# Tuning a nanobody against ribosomal protein uL23

The starting design was a 123-residue nanobody modelled against a strand and a helix of uL23, a large ribosomal subunit protein from Candidatus Azambacteria. All structures and binding effects described here were computed, not measured.

Target sequence: MRQYVFRVAPRANKIEIARAVENLYGVTVIRVGTVRVPGKVRRRGRYAGFRPGYKKAIVTLKEGESIELMPK

Starting nanobody: QVQLQESGGGLVQAGGSLRLSCTASGRTSSINQMGWFRQAPGKEREFVATVNFILELTDYADSVKGRFTISRDNAKNTVYLQMNSLKPEDTAVYYCAAGARNRPRREEGYDYWGQGTQVTVSS

Folding the sequences together gives this model.
Amino acid sequence: MRQYVFRVAPRANKIEIARAVENLYGVTVIRVGTVRVPGKVRRRGRYAGFRPGYKKAIVTLKEGESIELMPK
Amino acid sequence: QVQLQESGGGLVQAGGSLRLSCTASGRTSSINQMGWFRQAPGKEREFVATVNFILELTDYADSVKGRFTISRDNAKNTVYLQMNSLKPEDTAVYYCAAGARNRPRREEGYDYWGQGTQVTVSS
């Protein structure tokens, strides 16, 4: 089964994510996992900076289905 | 009901830049996708760019890739189209569209439409 990773809105739940993927690509989603990636402080070169956190989703499709991820 | 209002159109020289805005108001909670289409005189309306609000994905027509950037202000139900390196063939009325259906490159994928804003690129 194919899995795809998406960056998703922070407040998106698994149901919304599955529905959005199915609506956008015309596929069947059988599982969604989410991971919140925390922000990171960058300290190289005596400069401090911040990389903000984000949420990602791991989406599993029905057997035999795939998503074309190339820009159209 | 959702209302879309475009702004930012105008006249610009070839090679120049414009930034279009589209603000959604009304019952916006059902909107998961916003995009831009354009229609040149005598031609059919064509897809330009789209952004998905749940997946945070963007997509572009081949003719504008690398020159146009769609973005979203999460706080304002507003999308922007930054148009750089403009060419005379970019001249058109630009329409904002919003919806939650599949086929984000097709007009049928969008339920709500703005009135359009004119962009004119002189040579």

Numbering runs sequentially along each chain, without an antibody scheme. In the binder's CDR2 loop, Ile54 lay against target Glu16, Ile17 and Ala20 and shared a backbone hydrogen bond with target Ala9. Leu55 rested on target Phe6, Ala20 and Val21, Glu56 formed a salt bridge with target Arg7, and Leu57 met target Phe6. From CDR3, Ala100, Asn102 and Pro104 covered target Asn23 and Leu24.

Each trial altered the template, meaning the best binder so far.

## Trial 1: Glu56

Changing glutamate 56 to valine seemed to strengthen predicted binding. Valine gave up the salt bridge to target Arg7 and a hydrogen bond to target Ala9, but nestled against target Arg7, Val8 and Ala9. A beta-branched residue may have suited this strand edge better than a charged one. Val56 was kept.

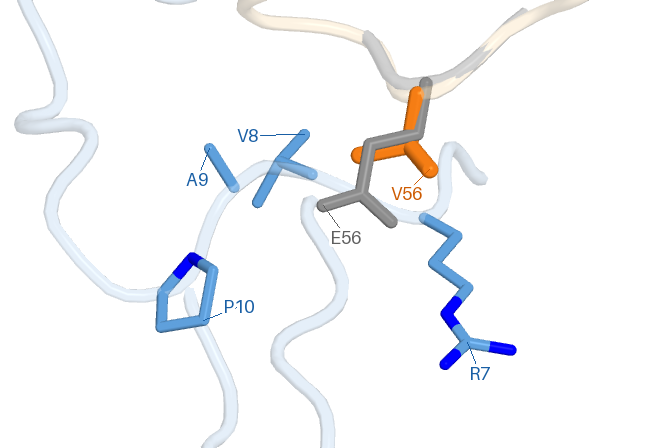
Glutamate 56 (gray) to valine (orange), with target Arg7, Val8, Ala9 and Pro10 (blue). Here and below, any dashes link polar atoms that lie close in one sampled model; the description keeps to bonds found in a majority of the models.

## Trial 2: Asn102 and Glu107

Asparagine 102 to proline with glutamate 107 to serine was predicted to leave the nanobody just as able to bind. Proline, lacking an amide hydrogen, still touched target Asn23 but lost the backbone hydrogen bond there and the contact with target Leu24. Position 107 made no lasting contact either way. Neither substitution was kept.

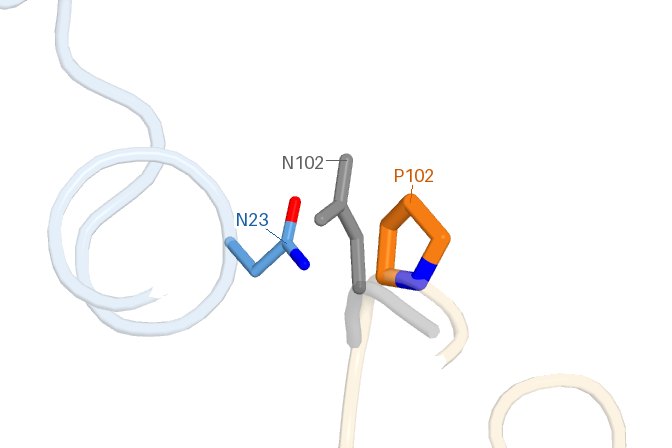
Asparagine 102 to proline beside target Asn23, with the old binder overlaid on the new pose.

## Trial 3: Asn52 and Asn102

When asparagine 52 to leucine and asparagine 102 to glutamine were introduced, computed binding improved. Leu52 settled on target Leu24, which asparagine had only grazed, while Gln102 loosened from the helix. Binder positions 100 and 102 lost their hydrogen bonds to target Asn23, but Val56 gained a backbone bond to target Arg7. The CDR2 gains plausibly outweighed those losses. Both substitutions entered the template.

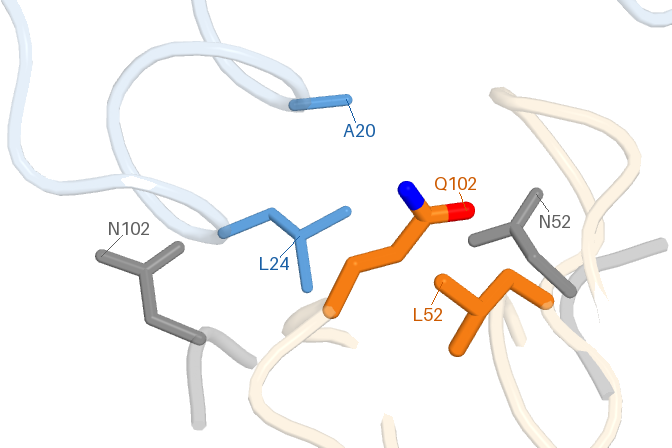
Asparagine 52 to leucine and asparagine 102 to glutamine near target Ala20 and Leu24, with the old binder overlaid on the new pose.

## Trial 4: Leu57

Given leucine 57 to valine, the nanobody was expected to bind worse. Both side chains only brushed target Phe6, Leu24 and Tyr25, so the contacts did not explain the loss. Leu57 stayed.

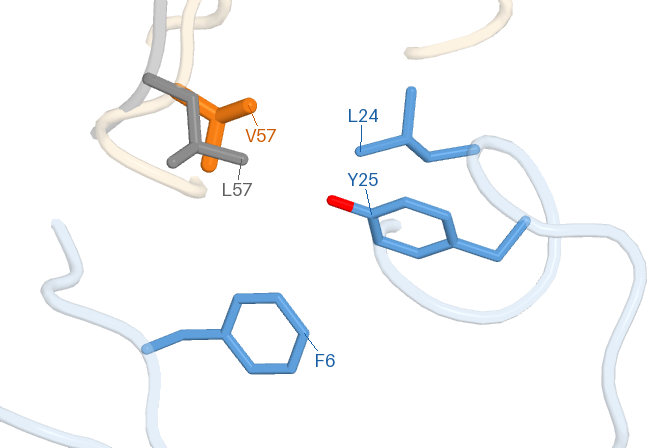
Leucine 57 to valine near target Phe6, Leu24 and Tyr25.

## Trial 5: Phe53

For phenylalanine 53 to isoleucine, the computed verdict was inconsequential. Either residue merely skimmed target Ala9, suggesting that the aromatic ring contributed little. The template kept Phe53.

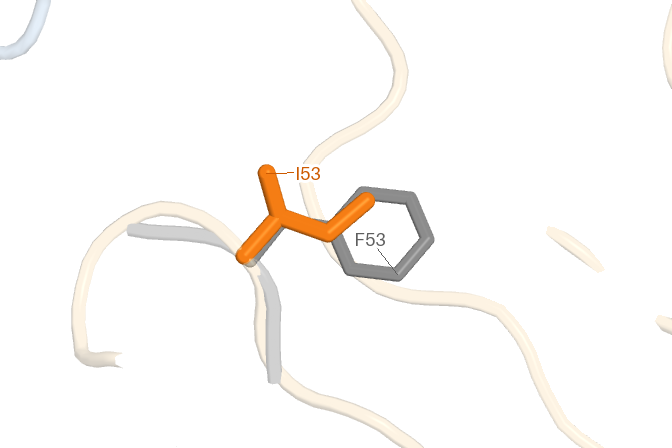
Phenylalanine 53 to isoleucine, with no target residue close enough to draw.

## Trial 6: Pro104

According to the prediction, proline 104 to methionine made the binder no better or worse at holding uL23. Methionine took over the nonpolar contact with target Leu24. Binder Arg103 gained a hydrogen bond to the target Asn23 backbone while Leu52 slipped off target Leu24, perhaps an even trade. Pro104 stayed.

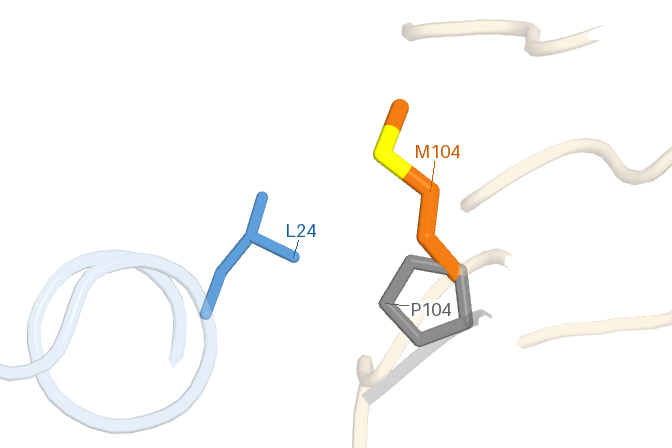
Proline 104 to methionine beside target Leu24.

## Trial 7: Phe53 and Leu57

Phenylalanine 53 to threonine with leucine 57 to valine appeared to bind less strongly in the model and was dropped. Position 53 remained marginal at target Ala9, while Val57 sat more firmly on target Leu24. That did not explain the decline, though Val57 alone had also fared worse.

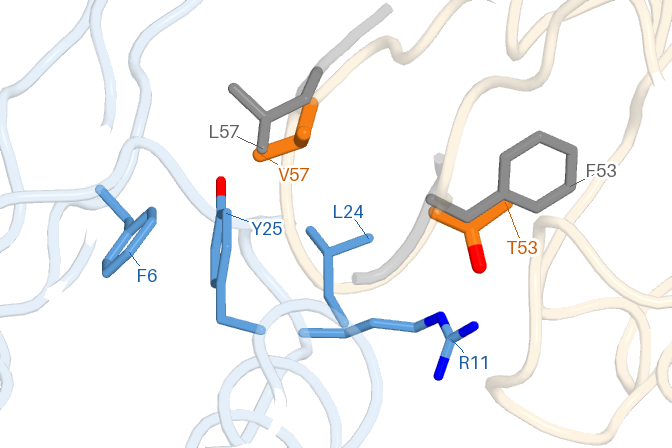
Phenylalanine 53 to threonine and leucine 57 to valine, with target Phe6, Arg11, Leu24 and Tyr25.

## Trial 8: Val56 and Gln102

Valine 56 to glutamate with glutamine 102 to serine was predicted to leave the nanobody less able to bind. The salt bridge to target Arg7 returned, but the backbone bond to it disappeared. New contacts from Ser102 to target Asn23 and Ile54 to target Ala12 apparently did not compensate. The template stood.

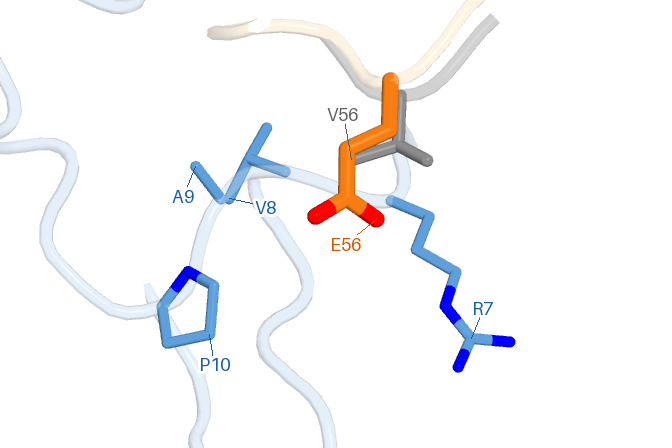
Valine 56 to glutamate beside target Arg7, Val8, Ala9 and Pro10.

## Trial 9: Leu52

Introducing leucine 52 to alanine weakened modelled binding. Alanine lost the contact with target Leu24, probably because a methyl group could not reach it. This supported a role for Leu52, which was retained.

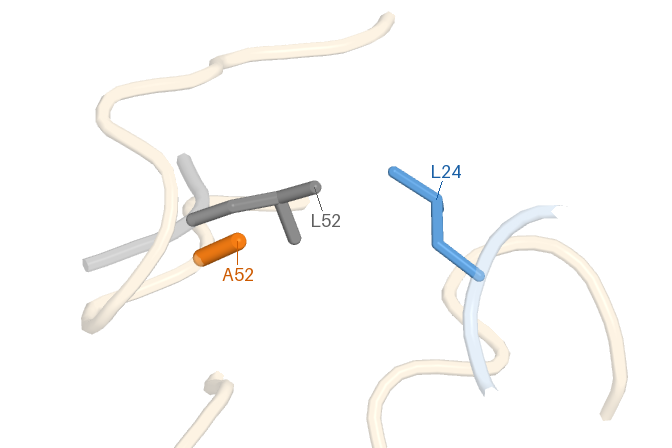
Leucine 52 to alanine beside target Leu24.

## Trial 10: Leu52

With leucine 52 to isoleucine, the nanobody was expected to bind far worse. Isoleucine still met target Leu24, and binder Ile54 and Gln102 gained contacts with target Ala12 and Asn23, respectively. However, Val56 lost its backbone bond to target Arg7, so branching near the backbone may have shifted the loop. Leu52 stayed.

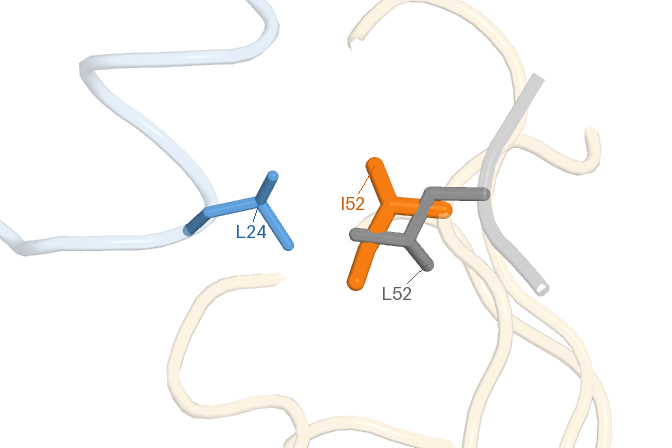
Leucine 52 to isoleucine beside target Leu24.

## Trial 11: Val56 and Gln102

The predicted effect of valine 56 to glutamate with glutamine 102 to valine was negligible. Glu56 again exchanged the backbone bond to target Arg7 for a salt bridge. Val102 leaned on target Ala20 and Leu24, which glutamine had scarcely reached, and this hydrophobic contact possibly offset the cost. Neither substitution was adopted.

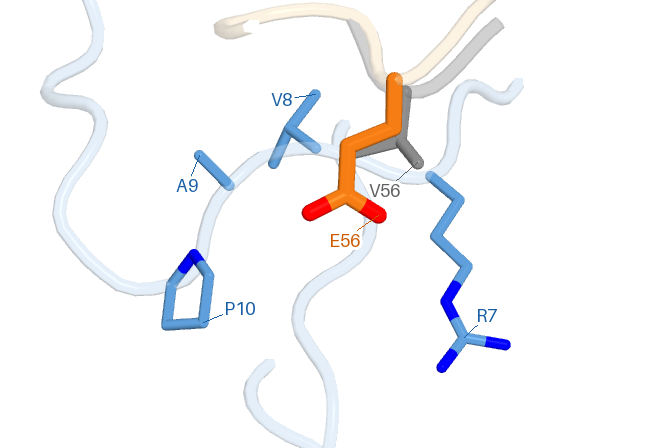
Valine 56 to glutamate, with target Arg7 through Pro10.

## Trial 12: Ile54

By the prediction, isoleucine 54 to aspartate made the binder much worse at holding uL23, and no reliable pose emerged. Isoleucine had covered target Glu16, Ile17 and Ala20. A carboxylate there would probably be costly to bury and repelled by that glutamate. Ile54 stayed.

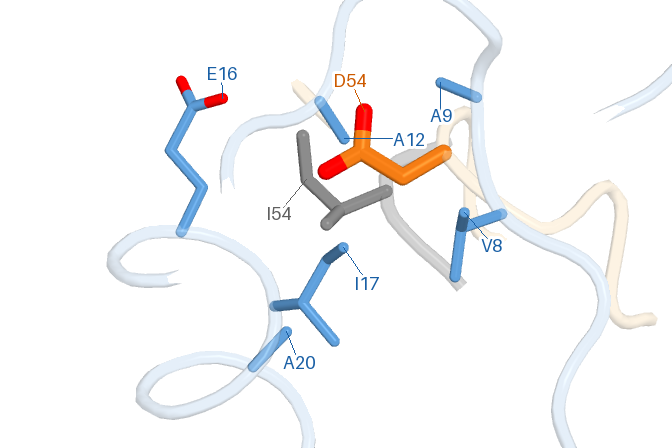
Isoleucine 54 to aspartate, overlaid on the earlier pose, near target Ala9, Glu16, Ile17 and Ala20.

## Trial 13: Val56 and Leu57

Valine 56 to alanine with leucine 57 to isoleucine seemed to lower predicted affinity. Ala56 lost the backbone bond to target Arg7 and most of the packing on target Arg7 and Val8, while Ile57 no longer grazed target Phe6. Either could have been responsible, and both were discarded.

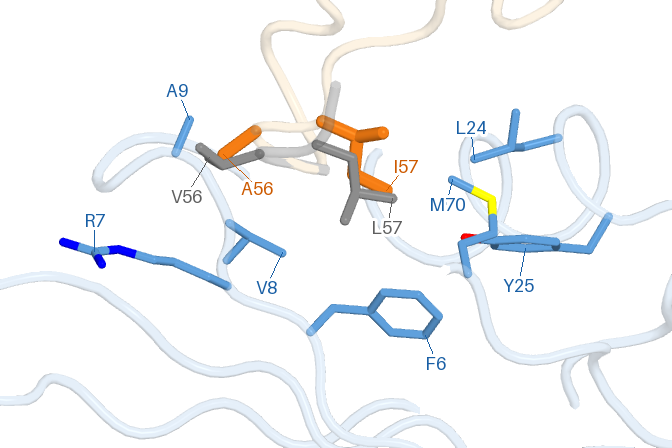
Valine 56 to alanine and leucine 57 to isoleucine near target Phe6, Arg7, Val8, Leu24 and Tyr25.

## Trial 14: Ile54 and Pro104

Isoleucine 54 to tyrosine with proline 104 to alanine was computed to leave the nanobody far less able to bind. The variant could not be placed with confidence and was dropped. Tyrosine may have been too bulky beside target Ile17 and Ala20, though removing proline from target Leu24 could also have mattered.

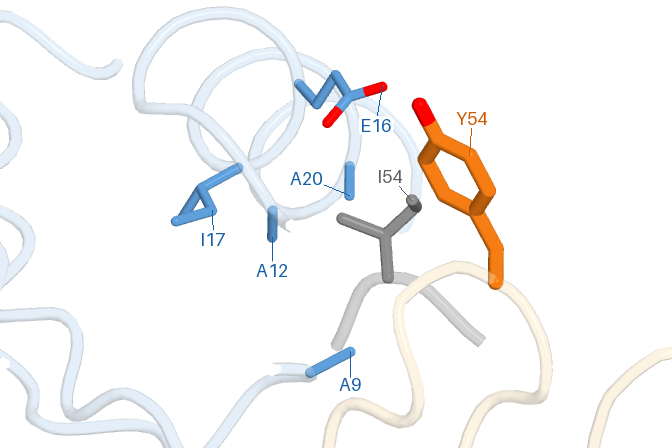
Isoleucine 54 to tyrosine near target Ala12, Glu16, Ile17 and Ala20.

## Trial 15: Arg101 and Gly109

When arginine 101 to isoleucine and glycine 109 to glutamate went in, predicted binding improved. Arg101 had lacked a steady partner, whereas Ile101 rested on target Asn23, whose backbone also gained a hydrogen bond from binder Arg103. Position 109 made no stable contact before or after. CDR3 may have been better seated, but neither substitution was tested alone. Both joined the template.

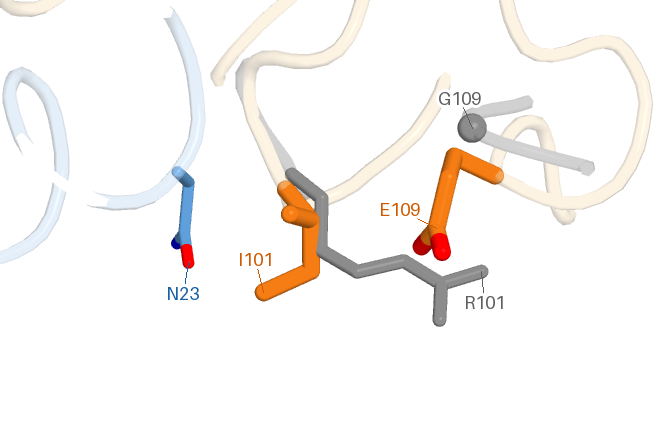
Arginine 101 to isoleucine and glycine 109 to glutamate, with target Asn23.

## Trial 16: Leu55 and Leu57

Given leucine 55 to phenylalanine and leucine 57 to serine, the nanobody was expected to bind much worse, and its pose became uncertain. Both leucines had touched target Phe6. The ring may have crowded target Ala20 and Val21, while serine offered little hydrophobic surface. Neither was kept.

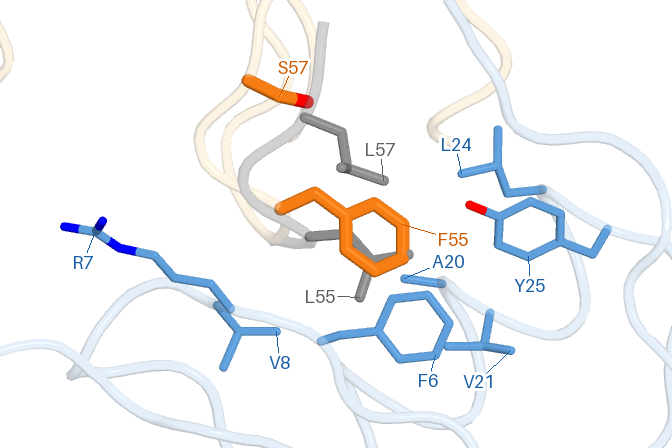
Leucine 55 to phenylalanine and leucine 57 to serine near target Phe6, Ala20, Val21 and Leu24.

## Trial 17: Leu55

For leucine 55 to glutamine, the computed verdict was severely detrimental, with no dependable pose. Glutamine is close to leucine in size, so the likely problem was a polar amide among target Phe6, Ala20 and Val21. Leu55 stayed.

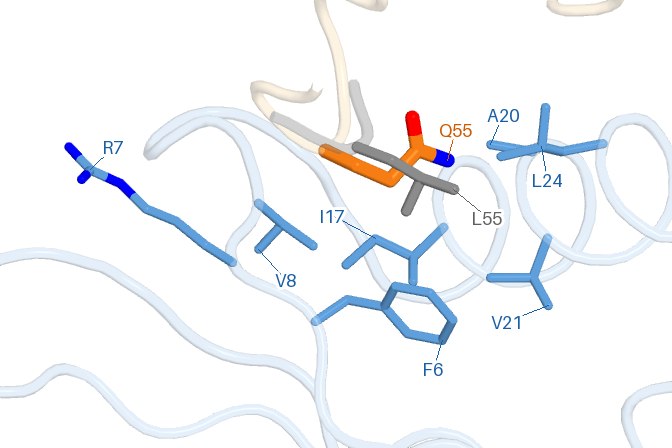
Leucine 55 to glutamine, overlaid on the earlier pose, near target Phe6, Ile17, Ala20 and Val21.

## Trial 18: Ile54 and Gln102

According to the prediction, isoleucine 54 to methionine with glutamine 102 to arginine made the binder far worse at holding uL23. Met54 kept the backbone bond to target Ala9 but traded target Ala20 for Ala12, and Arg102 remained peripheral. Binder Leu55 lost target Phe6, and target Asn23 lost its packing with Ile101 and hydrogen bond from Arg103. Either substitution might have unsettled the loops, and both were rejected.

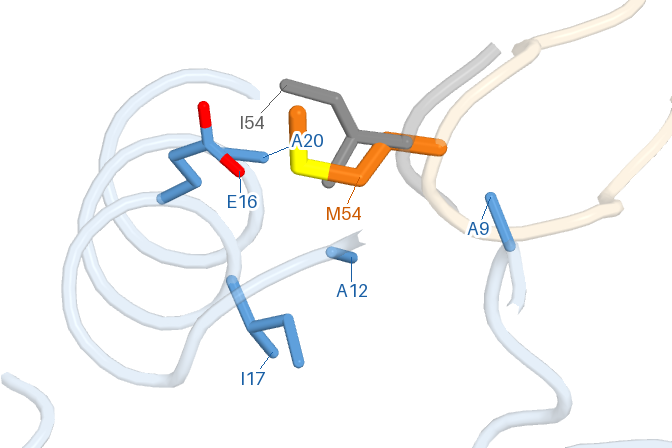
Isoleucine 54 to methionine near target Ala9, Ala12, Glu16, Ile17 and Ala20.

## The resulting design

The best design came from trial 15 and carried Leu52, Val56, Ile101, Gln102 and Glu109. Its predicted binding was far better than the starting design's, with moderate confidence in the modelled interface.

Final nanobody: QVQLQESGGGLVQAGGSLRLSCTASGRTSSINQMGWFRQAPGKEREFVATVLFILVLTDYADSVKGRFTISRDNAKNTVYLQMNSLKPEDTAVYYCAAGAIQRPRREEEYDYWGQGTQVTVSS

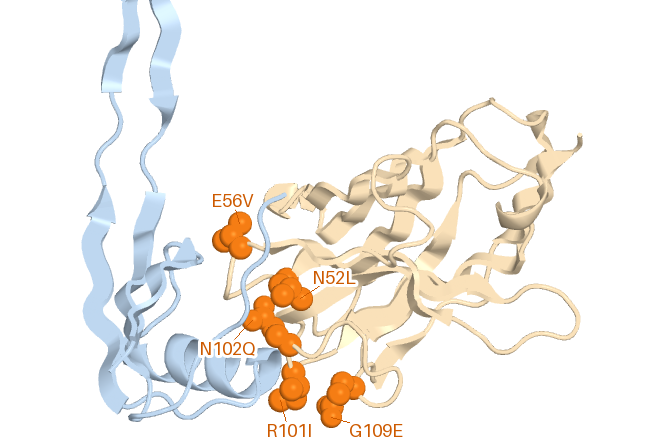
The final complex, with the target pale blue, the binder pale orange and the substituted side chains as orange spheres.

## What this target wants

The predictions favored a closely fitted aliphatic CDR2. That meant Ile54 against target Glu16, Ile17 and Ala20, Leu55 against target Phe6, Ala20 and Val21, Leu52 on target Leu24, and Leu57 beside target Phe6. Valine was preferred to salt-bridging glutamate at position 56, and backbone hydrogen bonds tied the final loop to target Arg7 and Ala9. CDR3 appeared more tolerant, finishing with Ile101 and Arg103 on target Asn23 and Pro104 on target Leu24.

The predictions disfavored aspartate at binder position 54, glutamine at 55, and shorter or beta-branched replacements for Leu52 and Leu57. Longer or aromatic residues at 54 and 55 also fared badly, although only tested alongside other substitutions. Shape seemed to matter as well as hydrophobicity, since even leucine 52 to isoleucine carried a large predicted cost.